Antibody Fv variants against a Bacteroidota M48 family metallopeptidase

Target sequence: WYIARATILFNKLFEEQFYLFKRFTLEKPILQIKKMEKRWGSCTPQQKIILNPELIKAPVVCINYVILHELCHLVHHNHSKSFYRLLENFMPDWQKYKQLLETKMA

Starting Fv: VH: EVQLVESGGGLVQPGGSLRLSCAASGYTFSKSLLHWVRQAPGKGLEWVGMIFPLVDFIRFNPNFKDRFTISADTSKNTAYLQMNSLRAEDTAVYYCATVPYITHVFDYWGQGTLVTVSS VL: DIQMTQSPSSLSASVGDRVTITCKSSQSIAFSSKGVNYLAWYQQKPGKAPKLLIYWASTLQSGVPSRFSGSGSGTDFTLTISSLQPEDFATYYCQQNPYTFDTFGQGTKVEIK

Structure prediction before any mutation:
Amino acid sequence: WYIARATILFNKLFEEQFYLFKRFTLEKPILQIKKMEKRWGSCTPQQKIILNPELIKAPVVCINYVILHELCHLVHHNHSKSFYRLLENFMPDWQKYKQLLETKMA
Amino acid sequence: EVQLVESGGGLVQPGGSLRLSCAASGYTFSKSLLHWVRQAPGKGLEWVGMIFPLVDFIRFNPNFKDRFTISADTSKNTAYLQMNSLRAEDTAVYYCATVPYITHVFDYWGQGTLVTVSS
Amino acid sequence: DIQMTQSPSSLSASVGDRVTITCKSSQSIAFSSKGVNYLAWYQQKPGKAPKLLIYWASTLQSGVPSRFSGSGSGTDFTLTISSLQPEDFATYYCQQNPYTFDTFGQGTKVEIK
Repeated sequence: WYIARATILFNKLFEEQFYLFKRFTLEKPILQIKKMEKRWGSCTPQQKIILNPELIKAPVVCINYVILHELCHLVHHNHSKSFYRLLENFMPDWQKYKQLLETKMA
Repeated sequence: EVQLVESGGGLVQPGGSLRLSCAASGYTFSKSLLHWVRQAPGKGLEWVGMIFPLVDFIRFNPNFKDRFTISADTSKNTAYLQMNSLRAEDTAVYYCATVPYITHVFDYWGQGTLVTVSS
Repeated sequence: DIQMTQSPSSLSASVGDRVTITCKSSQSIAFSSKGVNYLAWYQQKPGKAPKLLIYWASTLQSGVPSRFSGSGSGTDFTLTISSLQPEDFATYYCQQNPYTFDTFGQGTKVEIK
């Protein structure tokens, strides 16, 4: 149930956010929806972006934050100063939505 | 009033090197993509490559890899195109241009700088 | 890779004529979920840098005269000048960028009789 609804919404939101990143990749990253116990999202070295279907319970702004966070890993593998400069460039209020996600999903 | 001003063009012998500069003003330099495009005399436009200065992210047209490099100095709002091992076919006017994330098109262009490679 | 073919390569027309330039891509350039066509048109006058006219196939850039219009989708795109003016003597380029690489058409030279 959640996976079916997550598939529709997450693919839509992913496409919208990836539009901002298309200049940073040679091809569109693969989106996978997979339950994870300790994370909301992940980005593999092979440019696969994995989203937890439990995110379907979160506000769209928080889902967008998770997607954007993982898209920034296409440019920076770790949470360096440059990673956060990139994240802040696309979502200046990202910390607000990270906090909201953690509060609502605790 | 976005402005882009290319400089550093001139006459160079085959096998030589040249560094072009693109001085930018009127926008936040670090937060916009900057692209290089060239045009050989009487020919069309050819994309050379790009830089995102905020995070020093660089992409090249495969035709130019190994001979050209792109860099930026955000303290000077300036991007650079370093061209090495120049050939006669590199003779062209070289432009820099801005590309916003929302449109992904070349919305502001400099006037260009001519590079002539001849013996 | 996606190749862009413009036609005609050149044309001559009189002031007041309707001018149509076509651009054909080797593959569809629509972004699937959004339906956006990543196609732009540029005008270049001799000795000058290119100037953006139209983006997303049909959106007119600010400050560009309304006699310029763009249409098309998928692989076939058209730039139209509804009533050619003396200042429209130029070469016109289409350009696509669905991903990282930018590809320009070979250009269409418009000469005023």

The site comprised a helical stretch of the target from Lys12 to Phe24, the following loop through Lys28, and a neighbouring patch including Val75, His76, Ser82, Arg85, Leu86, Asn89 and Phe90. All structures and binding outcomes were computed, not measured. Numbering is sequential along each chain; antibody residues are marked VH or VL, and unmarked residues belong to the target.

VH Val55Phe + VH His104Gln was predicted to bind far worse than the starting design. VH Val55 had rested against His76 and Ser82, while VH His104, in CDR-H3, had lain against Tyr19, Lys22 and Arg23 and hydrogen-bonded to Tyr19 and Arg23. The variant could not be placed reliably, so crowding by phenylalanine and loss of the histidine ring were only possible explanations.

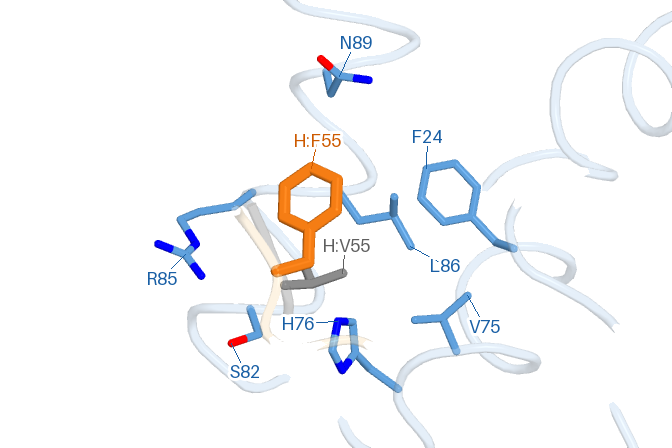
VH Val55Phe near target His76, Ser82 and Leu86, with the old side chain gray, the new one orange and target residues blue. The close-ups each come from a single predicted structure, whose polar contacts are dashed; the discussion ignores those that don't recur across predictions.

VH Phe57Leu + VL Trp56Phe was a predicted setback. VH Phe57 had covered Phe24 and Val75, and VL Trp56 had hydrogen-bonded to Tyr19. The new contacts were uncertain, but leucine offers less surface than phenylalanine, and phenylalanine lacks tryptophan's NH donor.

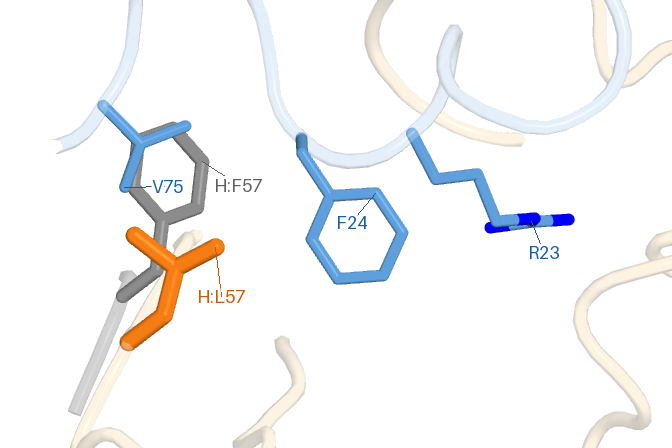
VH Phe57Leu with target Arg23, Phe24 and Val75.

VL Phe31Tyr + VL Asp102Ser underperformed the starting design by a wide margin in the prediction. VL Phe31 had touched Glu15 and Phe18, and VL Asp102 had formed a salt bridge with Arg23. No dependable arrangement emerged. Removing the arginine's charge partner was a plausible cost, though the added tyrosine hydroxyl could also have mattered.

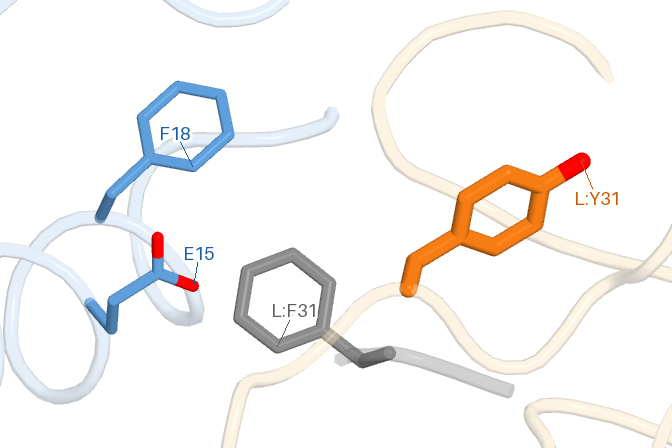
VL Phe31Tyr, overlaid on the earlier pose, with target Glu15 and Phe18.

VH Arg59Leu + VH Tyr101Ser was expected to weaken binding greatly. VH Arg59 had hydrogen-bonded to the Phe24 backbone and touched Leu26, and VH Tyr101 had leaned on Phe90. The variant's position was unresolved, but a leucine side chain cannot make that bond, and serine offers an aromatic ring little to pack against.

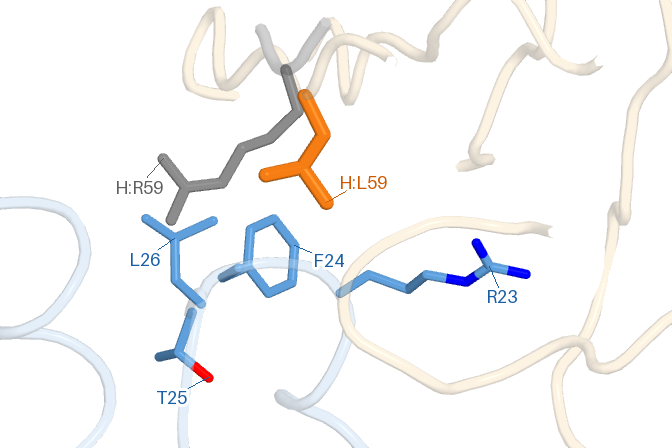
VH Arg59Leu, overlaid on the earlier pose, with target Phe24, Thr25 and Leu26.

VH Tyr101Asp + VL Ser33Phe loosened modelled binding considerably. It put a charge where the tyrosine had met nonpolar Phe90, and removed the VL hydroxyl that had hydrogen-bonded to Glu15. Either mismatch could have been responsible, and the modelled complex was too uncertain to tell.

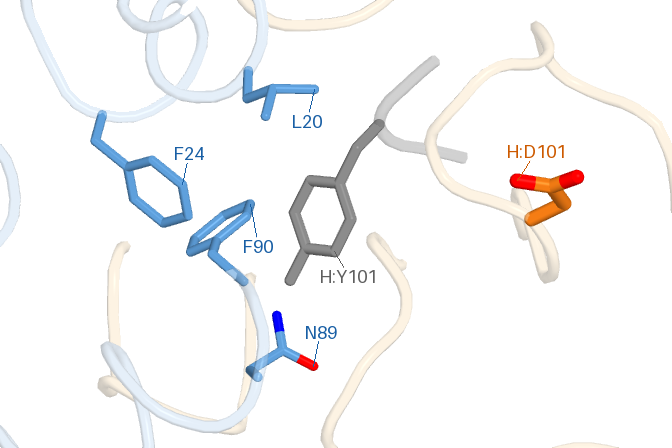
VH Tyr101Asp, overlaid on the earlier pose, with target Leu20, Phe24 and Phe90.

With VH Phe57Ile + VL Tyr99Phe, predicted engagement with the target faded. VH 57 again lost the ring that had covered Phe24 and Val75, while VL Tyr99, which had lain against Phe18 and Lys28, lost its hydroxyl. Without a trustworthy placement, the two losing variants at VH 57 only hinted at an aromatic preference.

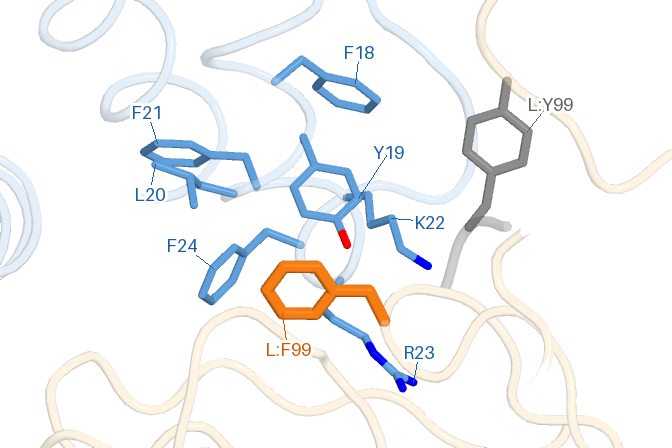
VL Tyr99Phe, overlaid on the earlier pose, with target Phe18, Lys22 and Arg23.

VH Val55Ile + VH His104Gly was predicted to bind worse than the starting design. Isoleucine added just one carbon beside His76 and Ser82, whereas glycine removed the whole side chain that had met Tyr19, Lys22 and Arg23. The latter seemed the likelier cause, although the new contacts could not be established.

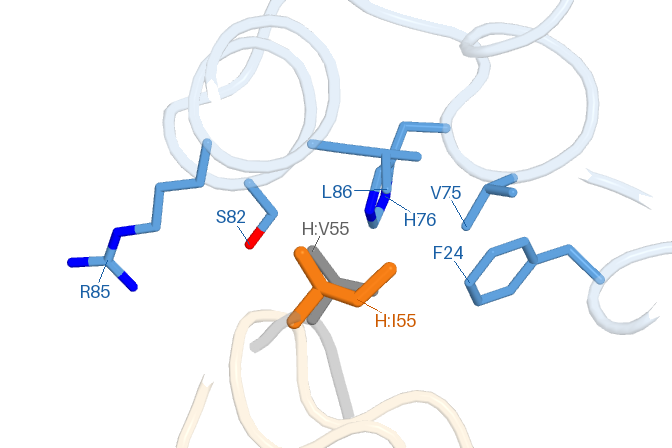
VH Val55Ile with target His76, Ser82 and Leu86.

VH Leu54Val + VH Arg59Tyr was a large predicted setback, and also gave no reliable complex. The shorter valine may have fallen short of Arg85 and Asn89, which VH Leu54 had touched, and the rigid tyrosine may have been unable to reproduce the arginine's bond to the Phe24 backbone.

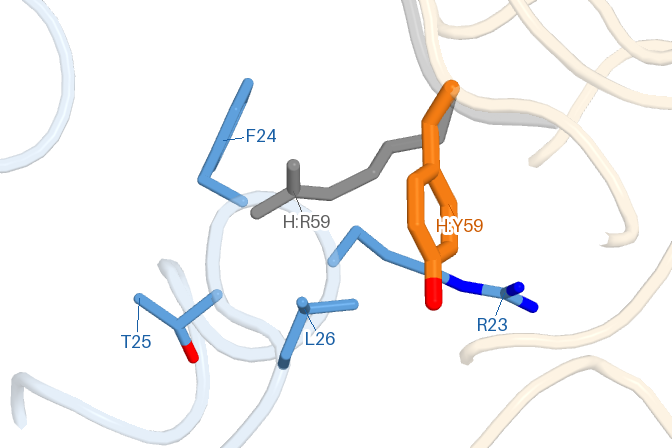
VH Arg59Tyr, overlaid on the earlier pose, with target Phe24, Thr25 and Leu26.

VH Tyr101Val + VL Thr100Ile roughly matched the starting design in the prediction, and was not kept. Valine preserved the Phe90 contact, suggesting that a nonpolar side chain could serve there without a ring. VL 100 exchanged hydrogen bonds with Arg23 and Thr25 for packing against Leu26, which may have compensated. VL Pro98 lost its backbone bond to Lys22.

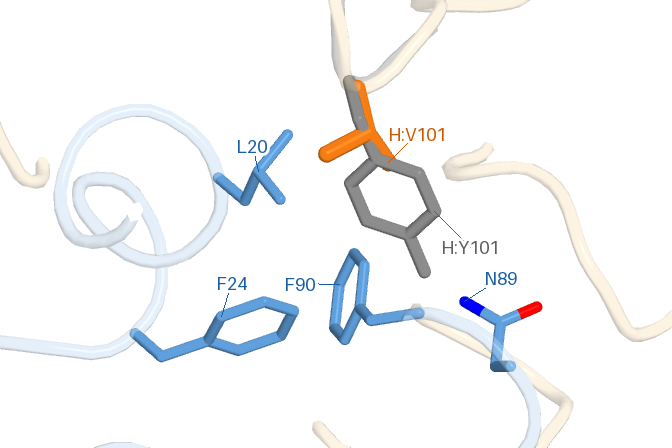
VH Tyr101Val with target Leu20, Phe24 and Phe90.

VH Leu33Phe + VL Lys34Val was expected to strengthen binding greatly, and became the best design so far. VH Leu33 had touched only Arg23; phenylalanine reached Phe24 as well. VL 34 stayed against Glu16, and the contacts did not explain why dropping its charge might help. VH Met50 and VH Val99 now met Arg23, while the contacts of VH Val55 with His76, VH Arg59 with Leu26 and VL Pro98 with Lys22 disappeared. Closer packing around Arg23 may have contributed, but neither replacement could be credited alone.

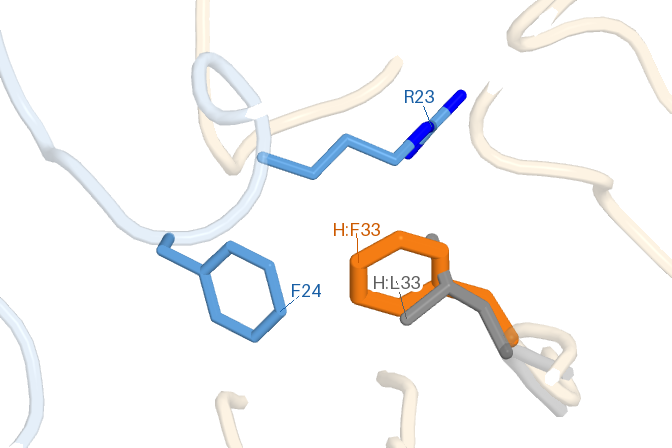
VH Leu33Phe with target Arg23 and Phe24.

VL Ser33Thr + VL Phe101Asn left modelled binding about level with this new design, and was set aside. Threonine hydrogen-bonded to Glu15, which the serine by then merely touched, while asparagine gave up the phenylalanine's hold on Leu26. That leucine also lost VL Tyr99 but regained VH Arg59, so gains and losses may have cancelled.

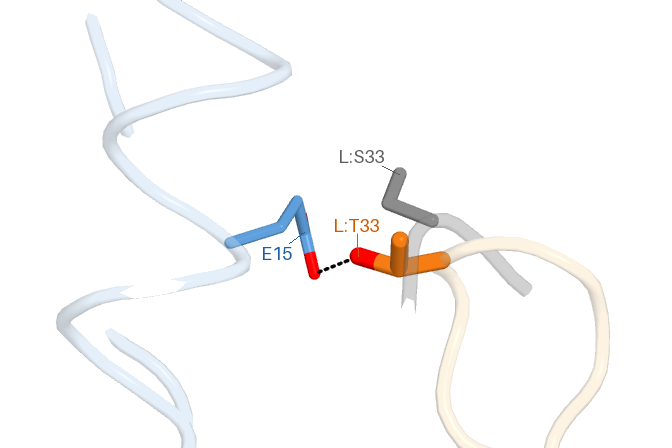
VL Ser33Thr with target Glu15, the previous binder overlaid on the new pose.

With VH Ile102Trp + VL Asn97Phe, predicted engagement remained about steady, and neither replacement was kept. VH 102 bonded to Tyr19 through its backbone both before and after, which may explain why a larger side chain was tolerated. VL 97 retained its backbone bond to Lys22 and traded a side-chain bond to that lysine for packing against Lys22 and Arg23.

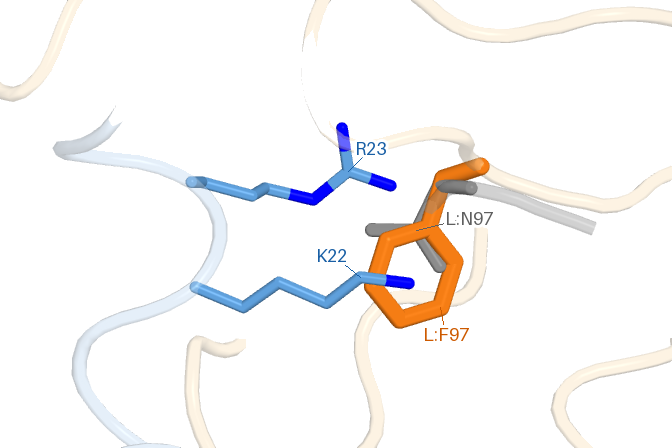
VL Asn97Phe with target Lys22 and Arg23.

VH His35Tyr + VH Val55Ile was predicted to bind better than the best design so far, and took its place. VH His35 had only touched Arg23; the longer tyrosine also hydrogen-bonded to it. Isoleucine kept the contacts that valine by then made with Ser82 and Leu86. VL Ser33 gained a backbone bond to Glu15, and VH Met50 left Arg23. The tyrosine's new bond was a plausible source of the gain, though it was not tested separately.

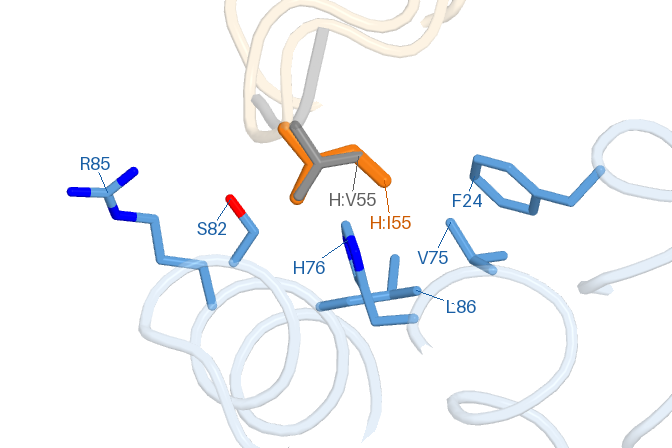
VH Val55Ile with target Phe24, Ser82 and Leu86.

VH His104Gly + VL Asp102Thr was a predicted setback. Glycine kept only a backbone bond to Arg23, losing the histidine's other bonds and its packing against Tyr19, Lys22 and Arg23. Threonine made no lasting contact in place of the salt bridge. VH Ile102 also lost its bond to Tyr19, and CDR-L1 lost contacts with Glu15. New backbone bonds from VL Pro98 and VL Tyr99 to Lys22 and Arg23 apparently did not make up for this.

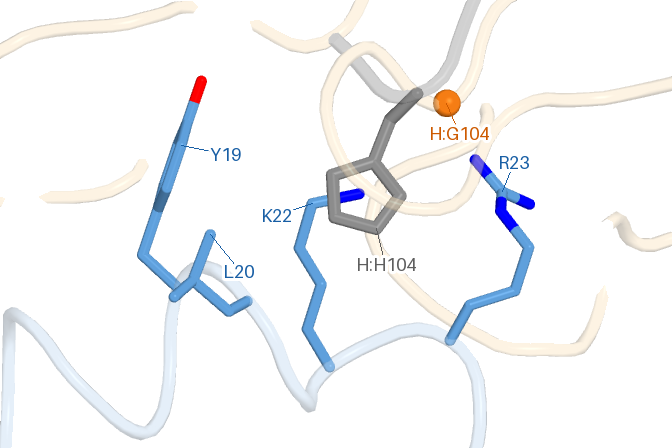
VH His104Gly with target Tyr19, Lys22 and Arg23.

VH Phe33Leu + VH Tyr101Phe about matched the best design so far in the prediction, and was not adopted. Restoring leucine removed the contact between VH 33 and Phe24, and VH Val99 left Arg23. Meanwhile VH 101 shifted from Leu20 to Phe24 while holding Phe90. Either it compensated, or VH Phe33 was not essential in this background.

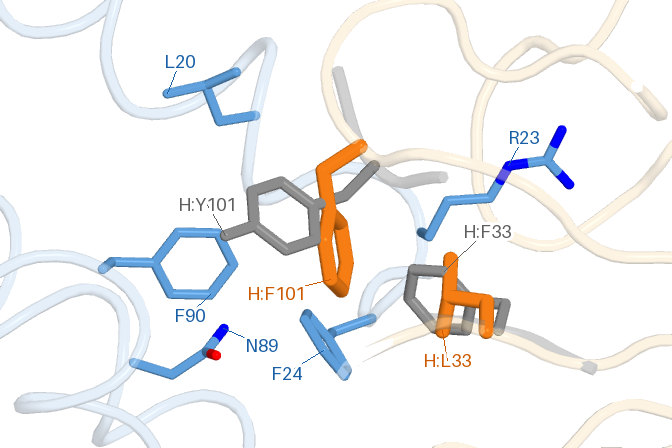
VH Tyr101Phe + VH Phe33Leu with target Leu20, Arg23, Phe24 and Phe90.

VH Val99Arg + VL Tyr99Trp was expected to weaken binding greatly. The new arginine brought a positive charge close to Arg23, where valine had simply packed. VH Tyr35 lost both its bond and its packing with Arg23, and VH His104 lost its backbone bond to it. Tryptophan kept Phe18, Glu27 and Lys28 and exchanged Leu26 for Lys22. Repulsion and crowding at Arg23 seemed the likelier cause.

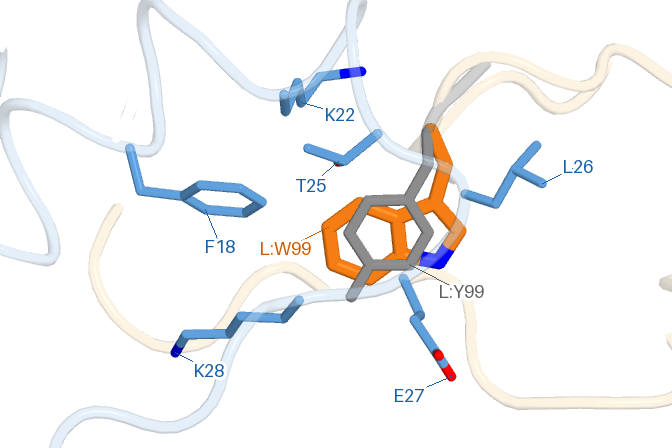
VL Tyr99Trp with target Phe18, Lys22, Leu26, Glu27 and Lys28.

The best design overall carried VH Leu33Phe + VH His35Tyr + VH Val55Ile + VL Lys34Val. It was predicted to bind far better than the start, with a confidently modelled interface in which VL Val34 rested against Tyr19.

Final Fv: VH: EVQLVESGGGLVQPGGSLRLSCAASGYTFSKSFLYWVRQAPGKGLEWVGMIFPLIDFIRFNPNFKDRFTISADTSKNTAYLQMNSLRAEDTAVYYCATVPYITHVFDYWGQGTLVTVSS VL: DIQMTQSPSSLSASVGDRVTITCKSSQSIAFSSVGVNYLAWYQQKPGKAPKLLIYWASTLQSGVPSRFSGSGSGTDFTLTISSLQPEDFATYYCQQNPYTFDTFGQGTKVEIK

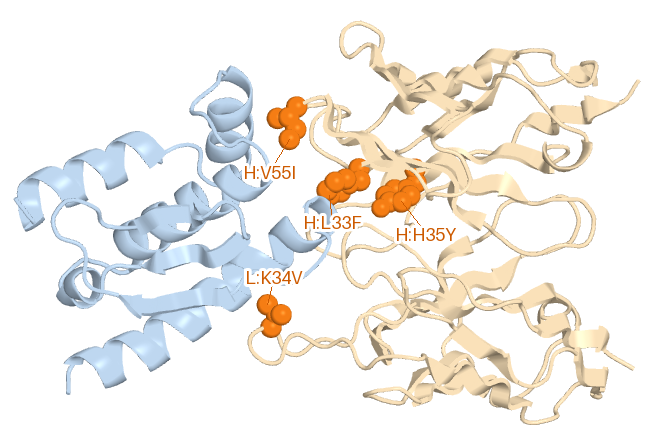
The final complex, with the target pale blue, the Fv pale orange and side chains that differ from the start as orange spheres.

The predictions favored a binder that enclosed the target's Arg23, with an acid at VL 102, histidine at VH 104, a hydrogen-bonding tyrosine at VH 35 and small, nonpolar valine at VH 99. Around Phe24, Val75, Leu86 and Phe90 they favored hydrophobic side chains: a ring at VH 57, phenylalanine or leucine at VH 33, isoleucine or valine at VH 55, and tyrosine, phenylalanine or valine at VH 101. The best design also met Tyr19 with VL Val34, VL Tyr38 and the donor of VL Trp56, and Glu15 with a small hydroxyl side chain at VL 33. The predictions argued against positive charge beside Arg23, small polar or acidic residues facing Phe90, and replacing VH His104, VL Asp102 or VH Arg59. Since every variant paired two replacements, these preferences for single positions remained inferences.